# Mutating a minibinder against a DUF3284 domain-containing protein

The target is a DUF3284 domain-containing protein from Thomasclavelia.

Target sequence: MKKIESIGREVELKATDFEIGKLSDKFGLMAFNKFEQRTYGKGTPSEYTCFLLTVTSVELKDNIEIRLTYNTENKVMLEKLGMFDAVDFENCLISHRANAVGTFATIIQTIFANKMTVLNKNALQMAVGANHQQPQPNK

Starting binder sequence: LPGVKVFELDPFENIRFVQVVARNNPKARKKAKERLREVVRENDEEGWELVELQSYTIKAKPGGLFVYQATFRRKQ

Computed backbone of the complex, before any changes:
């Protein structure tokens, strides 16, 4: 879960702040760190299971948590991922919550995604090579 | 720009999320409540049961947004 602080400033929210087709449009190149299976709302009617992914936005230099749909296709892809592989996510919903902390509030974003795509191995190497190299991996 | 917007995602087999978003003023919030009632009825007709409803504001000044966040479960 990524927190966004809104400290006394007006936040202009657009449609893409709630729903986005490809997450890379918002966060740029993303490198895989880790995943785990996580269940939320256990014991309630709103219970669900997801893959909770942590990725790094290279441009923002910050970690992002994504709740990815729990299905066989995503499980197979996740089990083959290596650390820092480049990934993207499709059909995303971004939930915003205000969480009061003392005298101001923070905005907590939760990002849901239906589909993950593996773009390339080793996103860190992709970022270093973006300014001089051919983009085709020859494997 | 319009008074009320609706965003919807079915990220999981049995769970749907819907957000109803409006400007945080009395007139727009009334419209948001009316739209939420329609959303709940429409989802119920499609086989989705409301199981959780939250409301909150984003940024209290100078007006901000008012949000209903609804969670539906597919009727079994």
């Amino acid at each position: 879960m990524k927190k966004i602080e809104s400290i006394g400033r007006e936040v202009e929210l657009k449609a893409t702040d709630f729903e986005i087709g490809k997450l890379s449009d918002k966060f740029g190149l993303m490198a895989f760190n880790k995943f785990e299976q996580r269940t939320y709302g256990k014991g309630t009617p709103s219970e669900y299971t997801c893959f909770l992914l942590t990725v790094t936005s290279v441009e923002l230099k910050d970690n992002i948590e994504i709740r990815l749909t729990y299905n066989t296709e995503n499980k197979v892809m996740l089990e083959k991922l290596g650390m820092f592989d480049a990934v993207d996510f499709e059909n995303c919903l971004i939930s915003h919550r205000a969480n009061a902390v003392g005298t101001f509030a923070t905005i907590i974003q939760t990002i849901f995604a239906n589909k993950m795509t593996v773009l390339n191995k080793n996103a860190l190497q992709m970022a270093v090579g973006a300014n001089h190299q051919q983009p085709q991996p020859n494997k | 720009l319009p008074g009320v917007k609706v965003f919807e995602l079915d990220p999981f087999e049995n769970i749907r999320f819907v957000q109803v978003v409006a400007r945080n003023n009395p007139k727009a919030r009334k419209k948001a409540k009316e739209r939420l009632r329609e959303v709940v009825r429409e989802n119920d007709e499609e086989g989705w049961e409301l199981v959780e409803l939250q409301s909150y504001t984003i940024k209290a000044k100078p007006g901000g947004l008012f949000v209903y966040q609804a969670t539906f479960r597919r009727k079994q």

All structures and effects described here come from computational predictions, not measurements.

## 1. P11→V, T57→V, I58→V

The model says that the binder mutations P11→V, T57→V and I58→V leave the interface about as strong as before. V11 keeps proline's backbone hydrogen bond to target T69 and adds contact with target Y48 and F112. V57 gains contact with target E10 and a backbone pairing with target V11, while V58 reaches target F18 as well as L13. The added contacts bring no clear benefit, so the starting design remains the parent sequence.

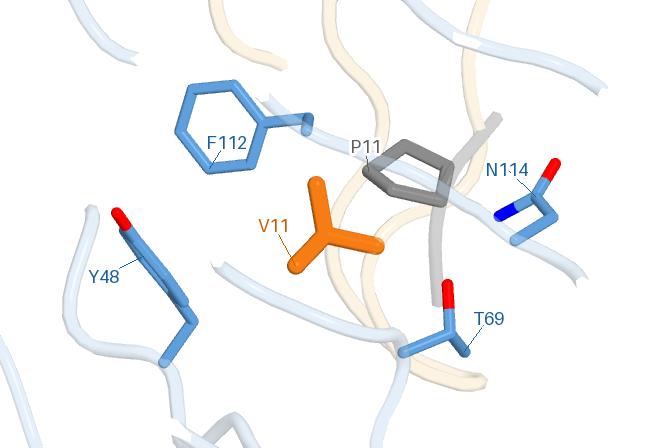
P11→V beside target Y48, T69 and F112, with the old side chain gray, the new one orange and target residues blue. The close-ups each come from a single predicted structure, whose polar contacts are dashed; the description keeps to bonds found in a majority of the models.

## 2. F7→K, P11→V, D44→H

In the computed complex, the candidate with F7→K, P11→V and D44→H binds more favorably than the parent sequence. Binder F7 lies against target F18 and E19, whereas K7 hydrogen-bonds to the backbone of target C92. V11 keeps the bond to target T69 and adds Y48, while helix position 44 makes no lasting contact either way.

The binder shifts: its K5 forms a salt bridge with target E19, its Q19 meets target L93, and its F12 trades target Y48, C50 and T69 for Y70. Lysine may suit the surroundings of acidic target E19 better than phenylalanine, though its effect is not isolated. All three mutations carry forward.

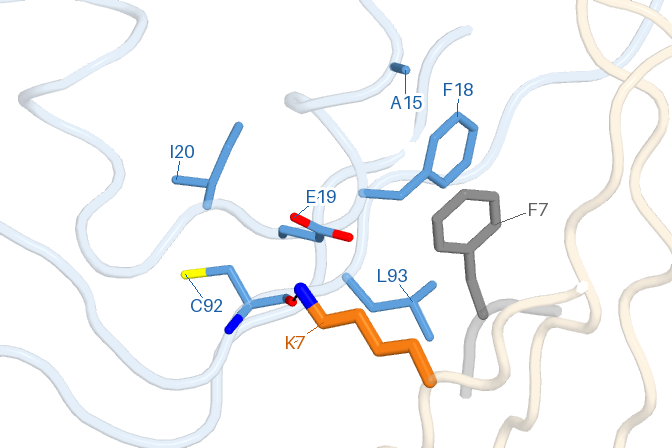
F7→K near target F18, E19, C92 and L93.

## 3. D10→P, E52→V, K61→P

Introduced together, D10→P, E52→V and K61→P are a large setback for predicted binding. In the parent sequence, D10 makes a backbone hydrogen bond to target N114, E52 grazes target S46, and K61 has no regular partner. The candidate cannot be placed reliably on the target and is dropped. Proline lacks a backbone NH, so it may disturb the first strand at position 10.

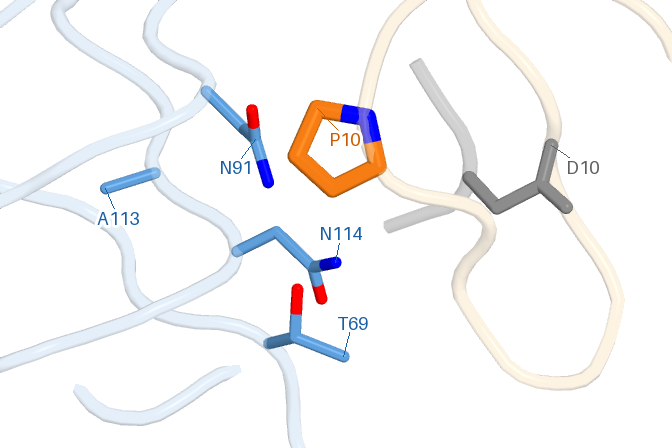
D10→P near target T69, N91 and N114.

## 4. I15→R, Y56→H, A60→V

Modeling suggests that I15→R, Y56→H and A60→V greatly loosen binding, so the parent sequence stands. Its I15 rests against target S46 and Y48, Y56 lies on target H96 and bonds to its backbone, and A60 skims target L13 to A15. The new contacts are uncertain, but a charge at 15 or a shorter ring at 56 could spoil the fit.

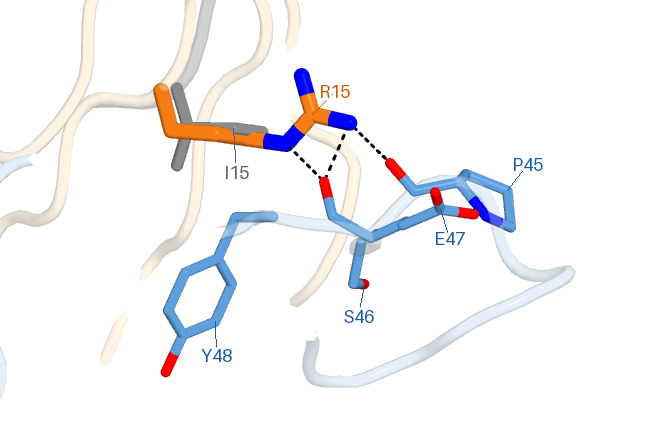
I15→R beside target S46, E47 and Y48.

## 5. K7→S, E52→Y, I58→V

The binder bearing K7→S, E52→Y and I58→V is predicted to engage the target less tightly, with no dependable placement, and is not kept. Serine may be too short to reproduce K7's bond to the backbone of target C92. Tyrosine adds bulk where E52 brushes target S46, and valine trims a side chain that touches target L13, F18 and H96.

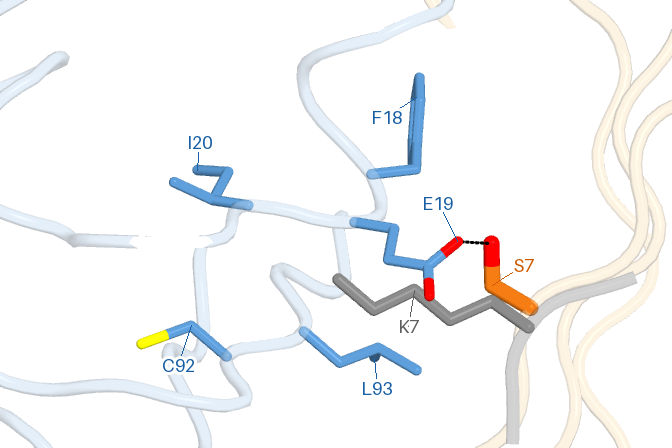
K7→S near target F18, E19 and C92.

## 6. F17→W, V51→I, K61→R, R73→N

According to the model, F17→W, V51→I, K61→R and R73→N weaken the interface sharply and leave its geometry unresolved. In the retained parent sequence, F17 sits against target Y48 and F112, V51 against target P45 and S46, and R73 against target P45, while K61 has no stable contact. Larger side chains at 17 and 51 might crowd these sites despite their similar chemistry.

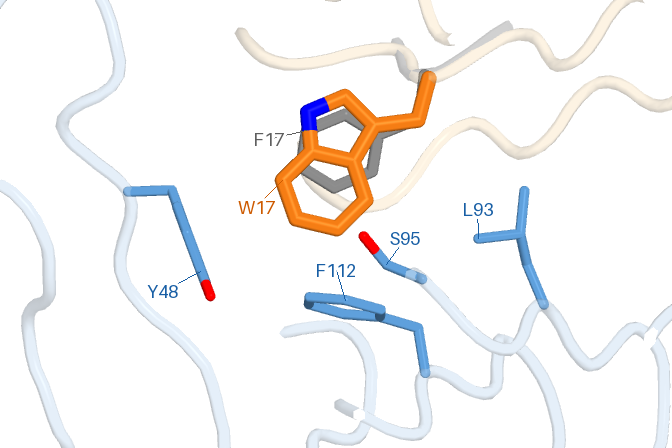
F17→W among target Y48, L93, S95 and F112.

## 7. K7→S, Q19→F, A60→K, Q69→M

In the predictions, the candidate with K7→S, Q19→F, A60→K and Q69→M binds far less favorably and is set aside. It replaces three hydrogen-bonding side chains: K7 and Q19 reach the target backbone at C92 and I94, and Q69 reaches target S95. Lysine also enlarges the lightly contacting A60. No trustworthy complex emerges, but phenylalanine and methionine are poor substitutes for a glutamine amide, which may contribute.

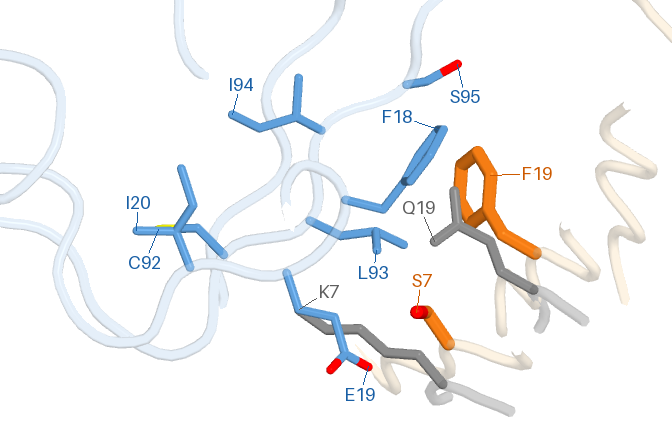
Q19→F and K7→S beside target F18 and C92 to S95.

## 8. L9→Y, I15→Q, Y56→G

In this binder, L9→Y, I15→Q and Y56→G are expected to be a major setback for binding and are not adopted. Binder L9 nestles among target N91, L93, F112 and N114, where tyrosine may be too large. Glutamine makes the contact with target Y48 more polar, and glycine removes the ring lying on target H96. Without a clear bound arrangement, these explanations remain tentative.

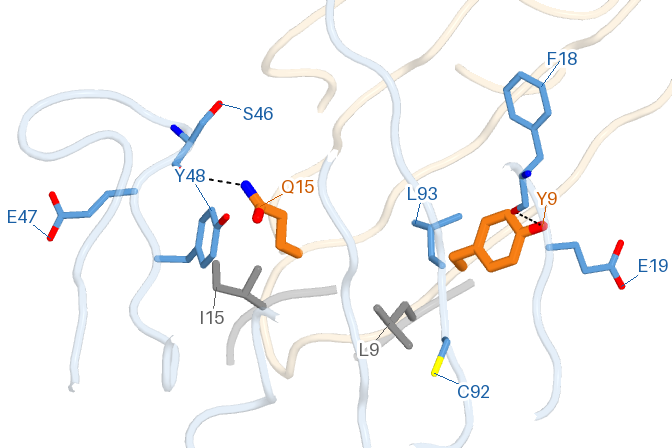
L9→Y and I15→Q with target S46, Y48, C92 and L93.

## 9. F12→D, T57→V, I58→V, A60→R

The modeled complex suggests that F12→D, T57→V, I58→V and A60→R tighten binding greatly. Where F12 touches only target Y70, D12 touches Y48 too and hydrogen-bonds to the backbone of target T49. V58 keeps target H96 but loses L13 and F18. Position 57 still has no persistent partner, and R60 gives up alanine's glancing contacts.

As the binder shifts, V11 pairs backbone to backbone with target Y70, D10 switches its backbone bond from target N114 to T69, and L9 exchanges target N91 for A113. A short hydrogen-bond acceptor at 12 plausibly helps seat the first strand, although the gain belongs to the set. All four mutations enter the parent sequence.

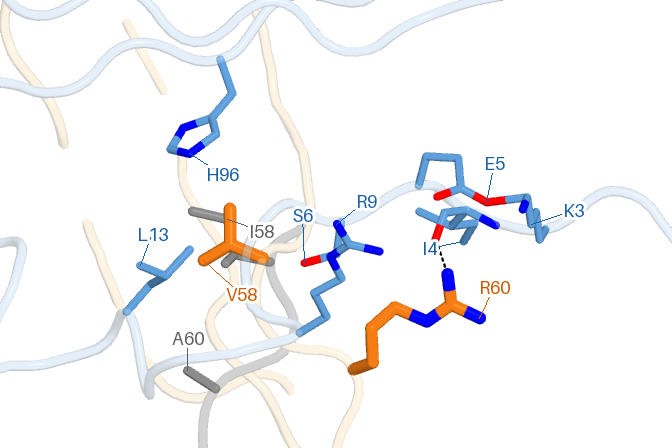
I58→V and A60→R with target residues including R9, L13 and H96.

## 10. D12→P, F17→M, V21→P, E52→F

With D12→P, F17→M, V21→P and E52→F, the binder is predicted to hold the target far less tightly and is discarded. Its placement is uncertain, but it lacks the side chains that hydrogen-bond to target T49 and S46, as well as the ring against target Y48 and F112. Both prolines fall in strands and may distort them, including where V21 meets target F18.

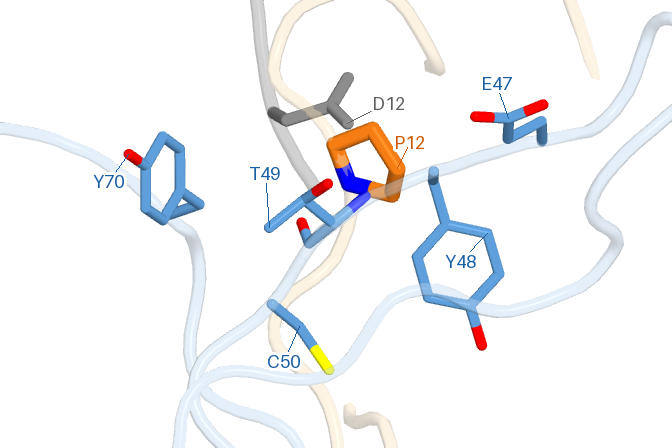
D12→P overlaid on the parent's pose, near target Y48, T49 and Y70.

## 11. V6→I, Q19→Y, Q54→E, Q69→N

The model says that V6→I, Q19→Y, Q54→E and Q69→N weaken the interface severely. Y19 spreads over target F18, L93 and S95 but loses glutamine's bond to the backbone of target I94. The shorter N69 only grazes target S95 instead of bonding to it, and K7 loses its bond to target C92. Position 54 moves its faint contact from target H96 to R97, while position 6 stays unengaged. Extra packing apparently cannot replace the hydrogen bonds along this target strand, and the parent sequence stays.

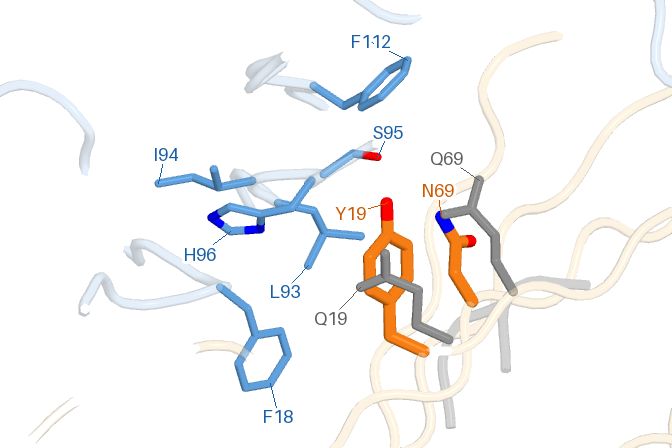
Q19→Y and Q69→N beside target F18, L93, I94 and S95.

## 12. K7→A, D12→E, Y56→R

As modeled, the candidate with K7→A, D12→E and Y56→R binds much less favorably, has no well-defined position and is dropped. Alanine cannot make K7's bonds to the backbone of target F18 and C92, and arginine replaces the ring on target H96. Glutamate preserves D12's charge but may be too long for the bond to target T49.

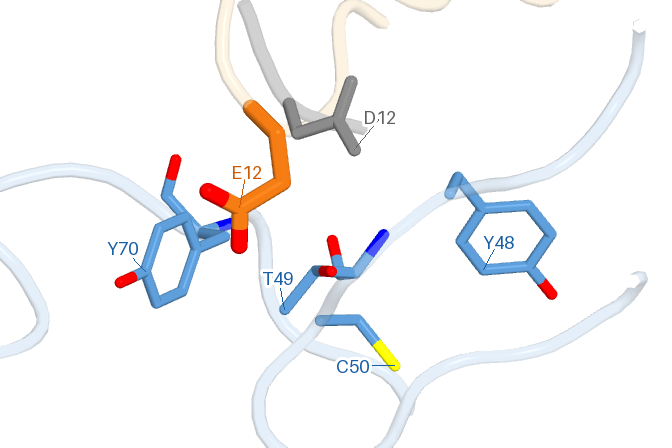
D12→E overlaid on the parent's pose, beside target Y48, T49 and Y70.

## 13. K5→V, V6→M, V11→T

Together, K5→V, V6→M and V11→T are a large setback for computed binding and do not carry forward. Valine cannot form K5's salt bridge with target E19, and threonine puts a hydroxyl where V11 meets the rings of target Y48 and F112. Either could matter more than changing V6, which has no consistent contact, but the new complex is too uncertain to tell.

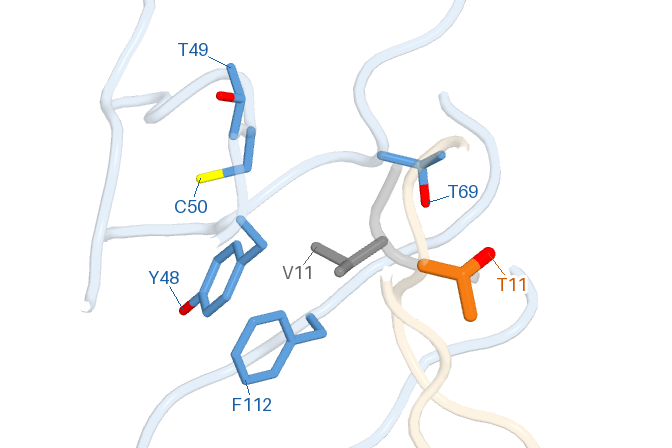
V11→T overlaid on the parent's pose, near target Y48, T69 and F112.

## 14. K7→L, E52→K, Q54→K, K61→R

Modeling suggests that K7→L, E52→K, Q54→K and K61→R loosen binding drastically, leaving no credible arrangement. Leucine lacks the amine that bonds to the backbone of target F18 and C92, and K52 reverses the charge of target S46's partner. These seem likelier causes than changing Q54, which skims target H96, or keeping a positive charge at 61 opposite target E12. The parent sequence is unchanged.

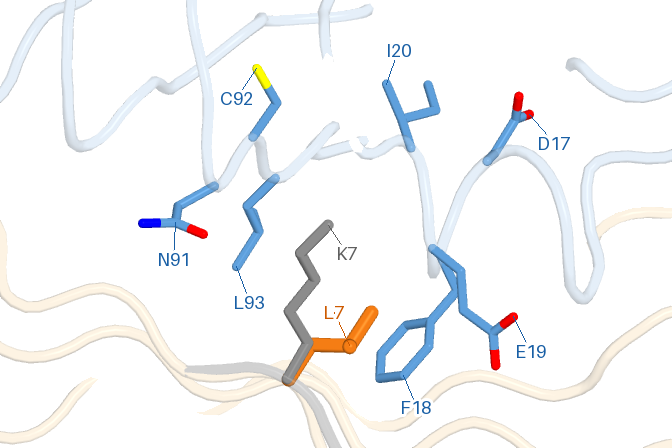
K7→L overlaid on the parent's pose, near target F18, E19 and C92.

## 15. L9→R, D10→K, R73→F

The binder bearing L9→R, D10→K and R73→F is expected to engage the target much less tightly and is not kept. Its contacts cannot be assigned, but arginine probably fits poorly where L9 meets hydrophobic target L93, F112 and A113. K10 also reverses the charge at a residue with a backbone bond to target T69, whereas R73 has only slight contact with target P45 to lose.

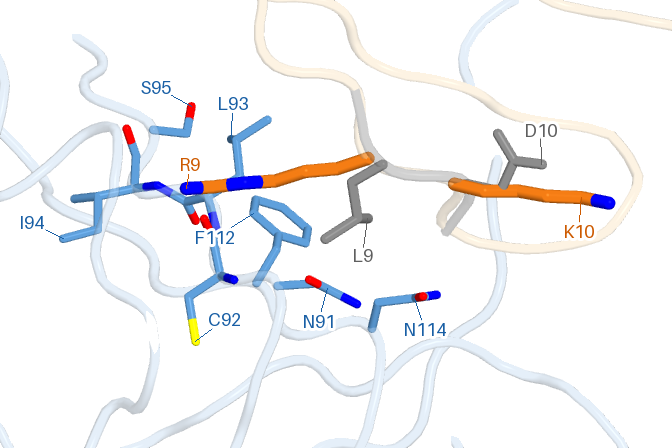
L9→R and D10→K overlaid on the parent's pose, near target L93, F112 and N114.

## 16. V11→L, D12→L, I15→A, V58→Q

In the model, V11→L, D12→L, I15→A and V58→Q greatly weaken the interface and leave the binder's position in doubt. Binder V11, D12 and I15 all touch target Y48, so resizing them together may disrupt the fit around that ring. Leucine also cannot supply D12's bond to target T49, and Q58 is more polar than the valine against target H96. The parent sequence is retained.

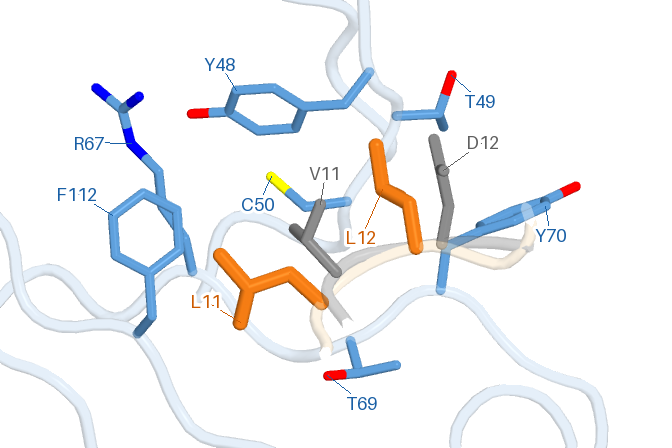
V11→L and D12→L overlaid on the parent's pose, near target Y48, T49, Y70 and F112.

## 17. L9→I, D12→M, I15→L, K59→Q

In the computed complex, the candidate with L9→I, D12→M, I15→L and K59→Q binds far less favorably and is set aside. I9 and L15 keep their predecessors' partners. M12 touches target Y48 and T49 but loses Y70 and the T49 hydrogen bond, and V58 leaves target H96. Yet hydrogen bonds appear from Q59, D10 and R73 to target A15, N114 and E47, respectively. Losing aspartate may matter, but the contacts do not fully explain so large a drop.

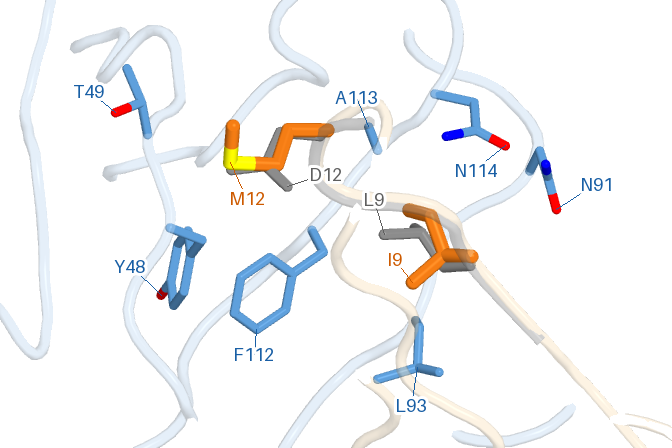
L9→I and D12→M with target Y48, T49, L93 and F112.

## 18. L9→T, Q19→S, V21→I, V58→E

Introduced into this binder, L9→T, Q19→S, V21→I and V58→E are a severe setback for predicted binding and are not adopted. Threonine offers less hydrophobic surface to target L93 and F112, and serine may not reach the backbone of target I94. I21 adds bulk by target F18, and E58 adds charge by target H96. With no reliable structure, the cause remains open.

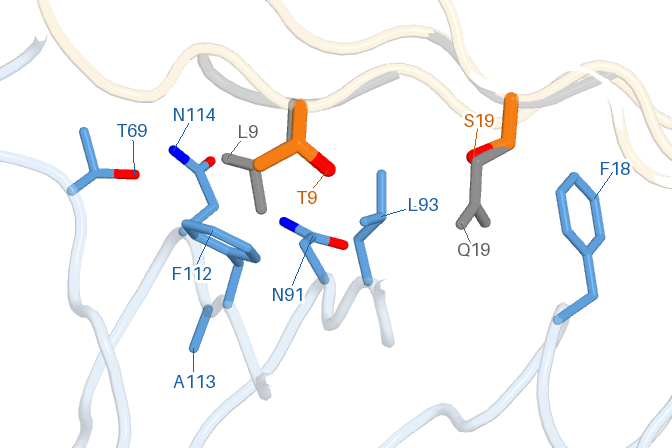
L9→T and Q19→S overlaid on the parent's pose, near target F18, L93 and F112.

## What the predictions favor

The best design is candidate 9, predicted to bind far better than the start. It carries F7→K, P11→V, F12→D, D44→H, T57→V, I58→V and A60→R.

Final binder sequence: LPGVKVKELDVDENIRFVQVVARNNPKARKKAKERLREVVRENHEEGWELVELQSYVVKRKPGGLFVYQATFRRKQ

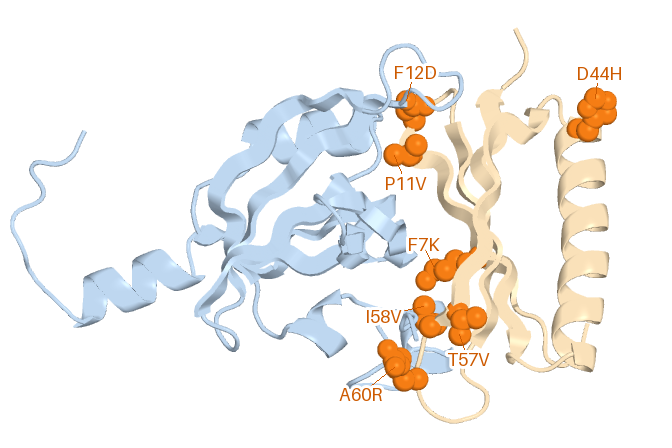
The final complex, with the target pale blue, the binder pale orange and side chains that differ from the start as orange spheres.

Because every candidate combines mutations, preferences at single positions are inferences. On the binder's first strand, the predictions favor lysines at 5 and 7 for target E19 and the backbone of F18 and C92, leucine at 9 for target L93 and F112, and aspartate at 12 for the backbone of target T49. Binder D10 and V11 add backbone bonds to target T69 and Y70.

Around target Y48 and F112, they favor nonpolar binder residues V11, I15 and F17, with V21 covering target F18, and Y56 and V58 covering target H96. Polar side chains complete the modeled interface: Q19 and Q69 reach target I94 and S95, E52 reaches target S46, and K61 pairs with target E12.

The predictions disfavor combinations that put proline into the middle of this strand network, add charge or polarity at the hydrophobic contacts, or trade hydrogen bonds along target C92 to S95 for bulk.